# Substitutions in a minibinder against a C-type lectin domain-containing protein

Target, a C-type lectin domain-containing protein: MRANHLDNAFLMSVWKCCPEGWRPFQESCYYFSDDQMPWNESQQKCSGMGSQLVVINTEAEQEIQMKYRQNGINLYIGLQAQEAGQWRWADQTPYNVTAAFWRPGEPSDDPNELCVVIHHKTENLQNWNDVPCTTRSSRICETAAETL

Starting minibinder, 64 residues: MKIKPLIIYLQKASNPNGDFIITLVYEKYELSKIITKEEMKKAKEIADEMKEEFKKIIEEKEAQ

A model of the two together, with the target as the first chain:
Amino acid sequence: MRANHLDNAFLMSVWKCCPEGWRPFQESCYYFSDDQMPWNESQQKCSGMGSQLVVINTEAEQEIQMKYRQNGINLYIGLQAQEAGQWRWADQTPYNVTAAFWRPGEPSDDPNELCVVIHHKTENLQNWNDVPCTTRSSRICETAAETL
Amino acid sequence: MKIKPLIIYLQKASNPNGDFIITLVYEKYELSKIITKEEMKKAKEIADEMKEEFKKIIEEKEAQ
Repeated sequence: MRANHLDNAFLMSVWKCCPEGWRPFQESCYYFSDDQMPWNESQQKCSGMGSQLVVINTEAEQEIQMKYRQNGINLYIGLQAQEAGQWRWADQTPYNVTAAFWRPGEPSDDPNELCVVIHHKTENLQNWNDVPCTTRSSRICETAAETL
Repeated sequence: MKIKPLIIYLQKASNPNGDFIITLVYEKYELSKIITKEEMKKAKEIADEMKEEFKKIIEEKEAQ
């Protein structure tokens, strides 16, 4: 039964493409930056590439950053708050606390920490940390893969 | 009943040779191969061969 499922799925294959240097996963392409900058500049850089800061909706998507991240580098994601505790995704996807990957004890109550990075030293999937949006950090951009 | 398809990615490699990458993705599994510009003419044929290898890899991992 499982083998028949693979045969059917492989017969229904689709071709997609990602830009050079972007990592493919499911329906999206992901770009891990080398340069560091504040959150707003990070979002602008993603937008200039036809993309946005990554929106993480699933554990599978969260696992991508563990696979491709460079050692020792924090990475901005597309989660930001206007006021402490009011988290919103860059693509207007509703924030769901049960689908979040915060480090234990995060997010903090600090009213100045309204942006989110994937923390470079956390070795498990619960690695989100709130930081001031002026913090210089690398970023993950996401765009939809183009169907050929 | 929705069958998630195999997704085949084609993209330029980030190398000076002008190579390309074919990446097969299904659920949590993936298989990649770097191909030359000349091999691009046969990309579908190469992907078909990769599908057979990929099925075996998935079946082996799920049998464990």

The site lies mainly in the N-terminal part of the target sequence. The binder's first strand pairs with the backbone of target V14 and K16, and its side chains reach W15, C18 and P24. The binder's helix lies against a target helix carrying L6, D7 and F10. All structures and binding outcomes here are computed, and none has been tested experimentally.

Each candidate makes one substitution in the incumbent, the best design so far, which at first is the starting binder.

1. If I8→F is made, predicted binding is far poorer, and the starting binder remains the incumbent. In the first strand, binder I8 rests against target S13 and W15 and forms backbone hydrogen bonds with V14 and K16. Phenylalanine keeps these contacts, but the nearby backbone bond from binder L6 to target A9 disappears. The ring may be too bulky to fit without displacing the preceding loop.

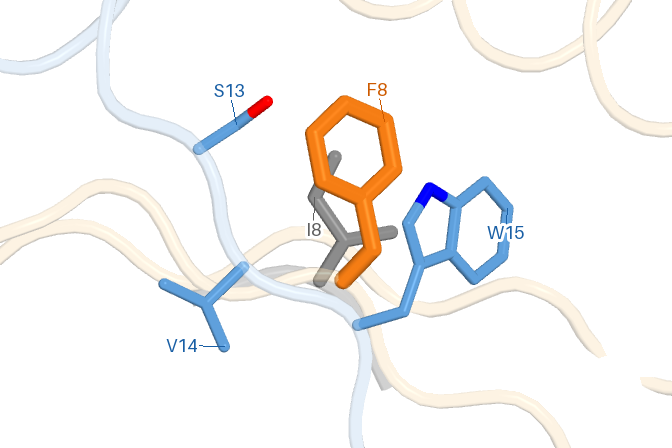
I8→F, with the old side chain in gray, the new one in orange, and target S13, V14 and W15 in blue. Only one of the repeated predictions is pictured each time, with dashes for its possible hydrogen bonds; the description keeps to bonds found in a majority of the models.

2. Swapped into the incumbent, Y9→F boosts predicted binding and is carried forward. In the first strand, binder Y9 lies against target K16, C18, P24 and A145 and hydrogen-bonds to the backbone of Q26. Phenylalanine gives up that bond, keeps the other contacts and adds packing against target C17 and Q26. This largely nonpolar patch appears to suit a ring without a hydroxyl, a group that is costly to remove from water.

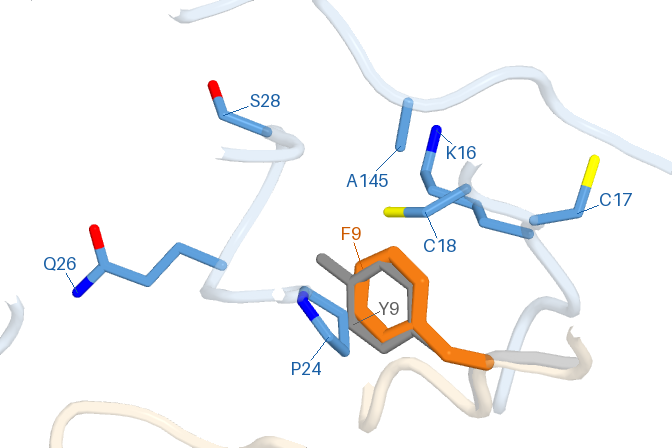
Y9→F among target K16, C17, C18, P24, Q26 and A145.

3. Following K2→E, modelled binding is essentially unaltered, and the substitution is not kept. Binder position 2 lies in the N-terminal loop, where neither lysine nor glutamate makes lasting contact with the target. That probably explains why reversing the charge matters so little.

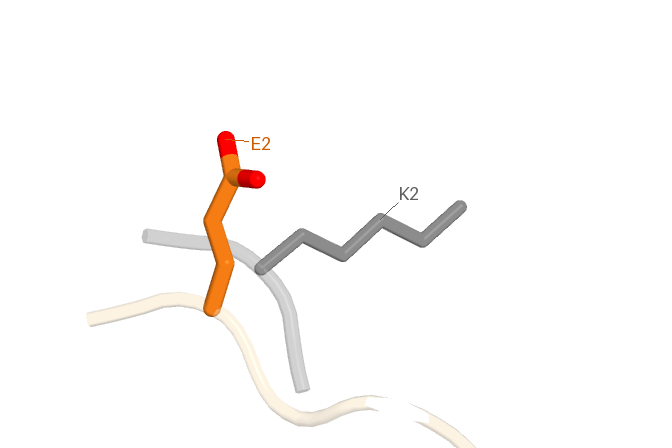
K2→E, with no target residue near enough to be shown.

4. The binder is changed by E62→W, with no net effect on predicted binding, so the incumbent stands. Near the end of the helix, binder E62 forms a salt bridge with target R2. Tryptophan instead leans on target R2 and L6, and binder E27 also loses its salt bridge to R2. The added packing may roughly repay the lost charge pairing.

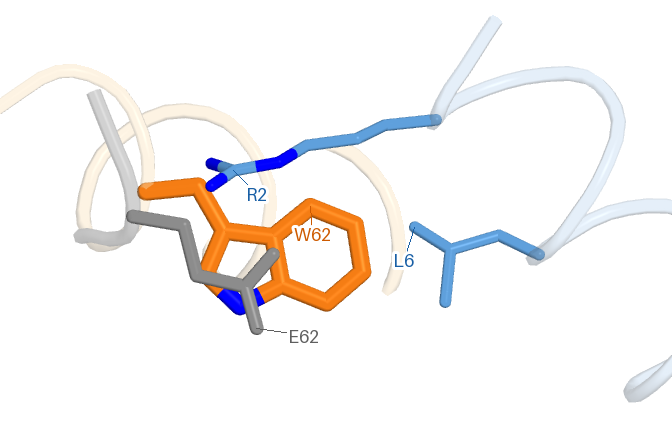
E62→W beside target R2 and L6.

5. If the binder undergoes K44→E, the complex is expected to form about as readily, and K44 stays. This helix lysine only grazes target W15, whereas glutamate settles against the ring. Neither has a charged partner on the target, which may be why the sign of the charge makes little difference.

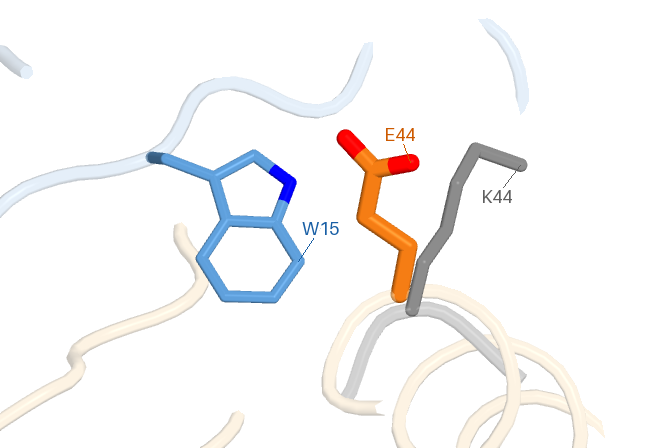
K44→E beside target W15.

6. With V25→N in place, the binder is predicted to bind better, and this candidate, which also carries Y9→F, becomes the incumbent. In the second strand, binder V25 touches target F25 and Q26. Asparagine stays against F25 and adds a hydrogen bond to the Q26 backbone. Binder F9 now reaches target F25 as well, while binder I7 loses contact with target E27. The gain plausibly comes from the amide satisfying a backbone group, which valine's side chain cannot do.

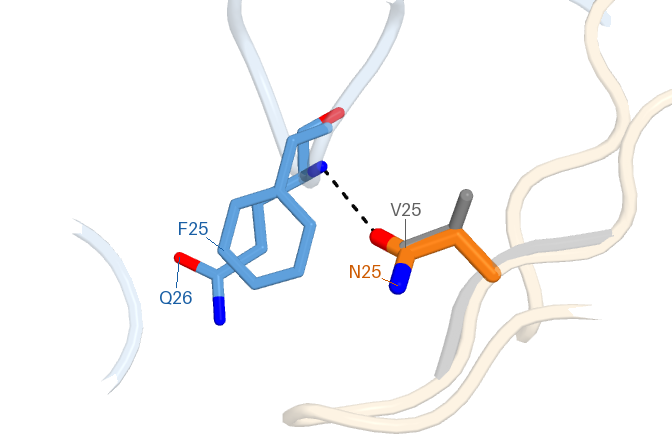
V25→N beside target F25 and Q26.

7. If L6→F is made, computed binding is far poorer, so leucine stays. In the loop before the first strand, binder L6 sits against target F10 and S13 and makes backbone hydrogen bonds with A9 and V14. Phenylalanine loses the bond to A9. Binder I3 also parts from target A9, and binder P5 from target M12 and V14, suggesting that the larger side chain pries the loop away.

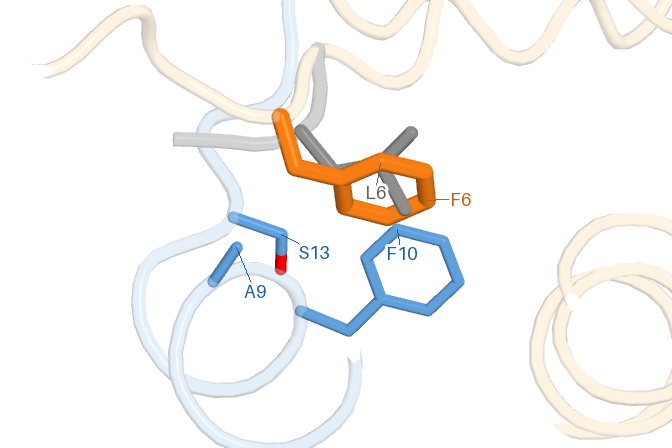
Binder L6→F with target A9, F10 and S13.

8. Introduced into the incumbent, L10→Q severely impairs predicted binding and is discarded. In the first strand, binder L10 covers target W15 and pairs with the backbone of K16. The glutamine variant cannot be placed reliably on the target, so its contacts offer no explanation. One possibility is that a polar amide is a poor replacement for leucine against the indole ring.

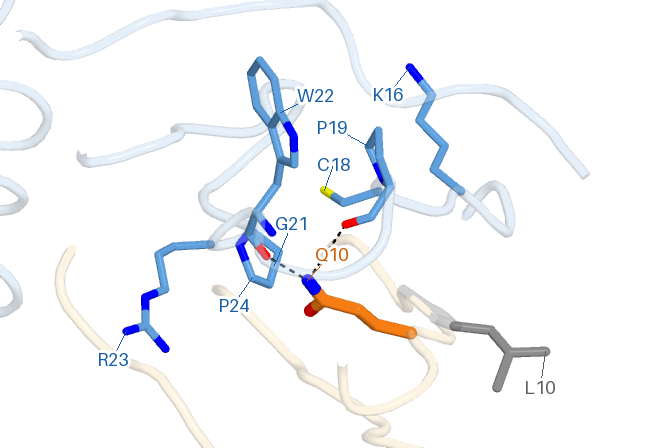
L10→Q with target residues including K16, C18, W22 and P24.

9. Following F9→I, predicted binding is reduced, and F9 is retained. Isoleucine still meets target K16, C17, C18 and P24 but no longer reaches F25, and binder I7 loses contact with target V14. Hydrophobicity alone seems insufficient here, as a smaller, branched side chain probably fills the patch less well than a flat ring.

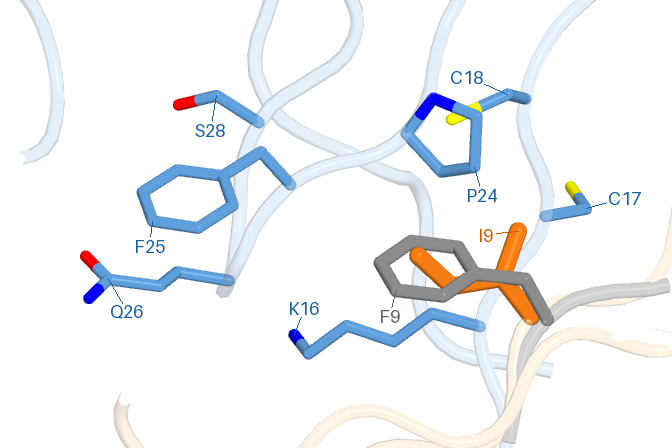
F9→I among target K16, C17, C18, P24 and F25.

10. The binder is changed by Y26→D, and the predicted result is impaired binding, leaving the incumbent in place. From the second strand, binder Y26 rests on L6, A9 and F10 of the target helix. Aspartate abandons these and only brushes target F25, while binder E27 loses its salt bridge to target R2. Some new contacts appear elsewhere, but they apparently do not make up for placing a short, charged group by a nonpolar helix face.

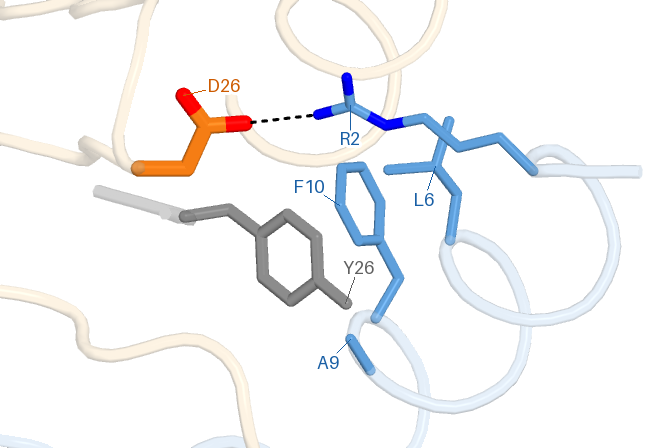
Y26→D with target R2, L6, A9 and F10.

11. If the binder undergoes T23→I, the complex is expected to form much less readily, and threonine stays. Both side chains contact target P24 from the second strand, so the local contact does not explain the result. Farther away, binder I7 parts from target V14, binder Y26 from target F10, and binder E27 from target R2. The bulkier isoleucine may shift how the whole sheet sits.

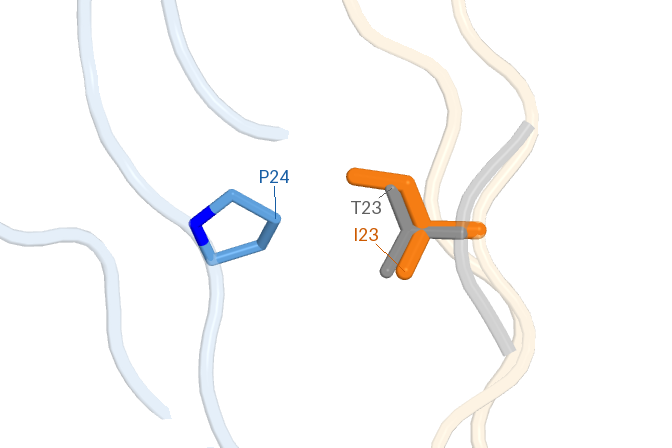
T23→I beside target P24.

12. With Q11→F in place, the binder is modelled to bind far worse, and the candidate is dropped. In the first strand, binder Q11 touches target C18 and hydrogen-bonds to the backbone of P19 and W22. Phenylalanine exchanges all of this for contact with target P24, which binder T23 then loses. The likely cost is the loss of polar anchoring, since a phenyl ring cannot make the amide's hydrogen bonds.

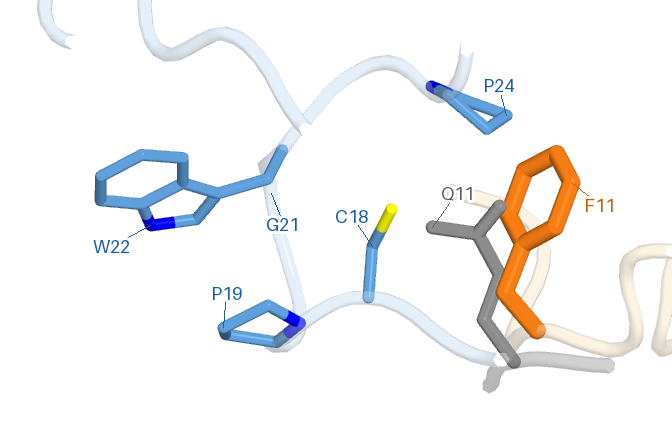
Q11→F among target C18, P19, G21, W22 and P24.

13. If F9→G is made, binding is predicted to be far poorer, and the incumbent is unchanged. Where the ring spans target K16, C17, C18, P24 and F25, glycine makes only glancing contact with K16 and P24. Along the same strand, binder I7, L10 and Q11 lose their packing against target V14, W15 and C18, respectively. Together with the milder loss for isoleucine, this suggests that filling the patch helps seat the entire strand.

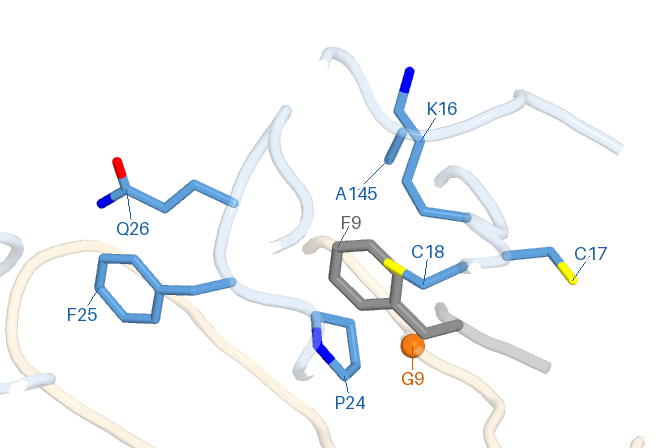
F9→G among target K16, C17, C18, P24 and F25.

14. Swapped into the incumbent, I7→Y does not appreciably alter predicted binding and is not adopted. At the start of the first strand, binder I7 lies against target V14, K16 and Q26. Tyrosine keeps K16 and Q26, leaves V14, and both touches and hydrogen-bonds to target E27. Losses elsewhere may offset that bond, among them the contact of binder L10 with target W15 and the hydrogen bond from binder K51 to target S13.

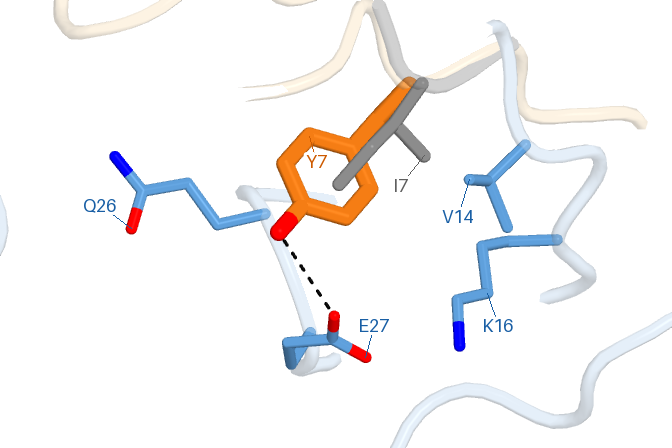
I7→Y with target V14, K16, Q26 and E27.

15. Following E30→V, computed binding is about the same, so glutamate stays. In the incumbent's third strand, E30 forms a salt bridge with target K67 and a hydrogen bond with Y68. Valine replaces these with nonpolar contact against target F25, and binder K51 loses its hydrogen bond to target S13. Polar pairing and hydrophobic packing appear to be of similar worth at this position.

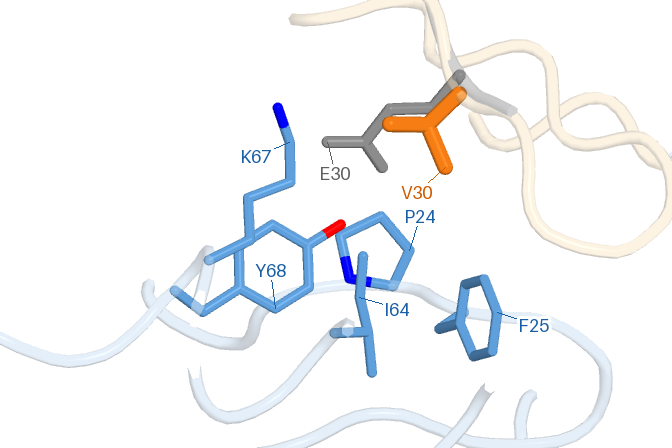
E30→V with target F25, K67 and Y68 among its neighbours.

16. The binder is changed by I7→E, and predicted binding weakens, so isoleucine is retained. Glutamate stays against target K16 and Q26 and gains a salt bridge with K16, but it leaves V14 and brings its negative charge close to target E27. Tyrosine also leaves V14 without a net penalty, so repulsion or partial burial of the charge is the more likely cause.

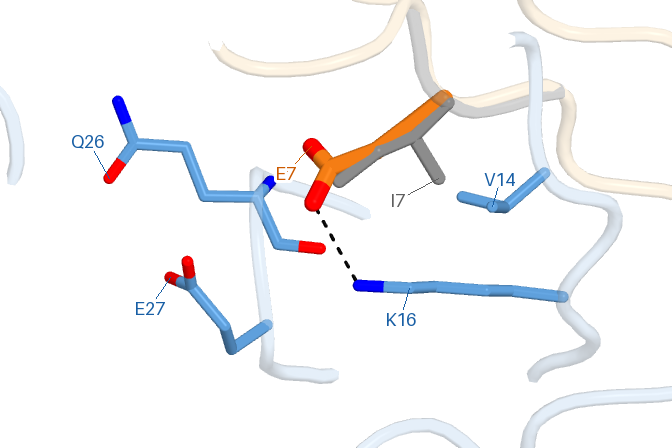
I7→E with target V14, K16, Q26 and E27.

The best design overall is candidate 6, which carries Y9→F/V25→N. Its predicted binding is far better than that of the starting binder, and its interface is modelled with confidence.

Final sequence: MKIKPLIIFLQKASNPNGDFIITLNYEKYELSKIITKEEMKKAKEIADEMKEEFKKIIEEKEAQ

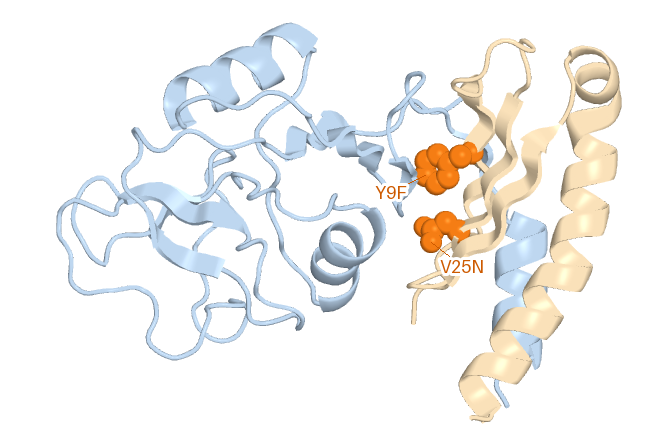
The final complex, with the target in pale blue, the binder in pale orange, and the Y9→F/V25→N side chains as orange spheres.

For this target, the predictions favor a binder strand paired with the backbone of target V14 and K16 and lined with closely fitting side chains. Binder L6, I8 and L10 do best as aliphatic residues, the first against target F10 and the others against W15. Binder position 9 prefers phenylalanine on the patch around target C18 and P24, ahead of tyrosine or isoleucine and far ahead of glycine. Amides are favored where the target offers backbone partners, with binder Q11 at target P19 and W22, and binder N25 at target Q26. Binder Y26 is worth keeping as aromatic cover for the target helix, as is the small T23 beside target P24.

The predictions argue against phenylalanine at binder positions 6, 8 and 11, glutamine at 10, isoleucine at 23, and negative charge at 7 or 26, even when, as at 7, it brings a salt bridge. Binder positions 2, 30, 44 and 62 tolerate the substitutions tried, and position 7 tolerates tyrosine, but none of these improves predicted binding.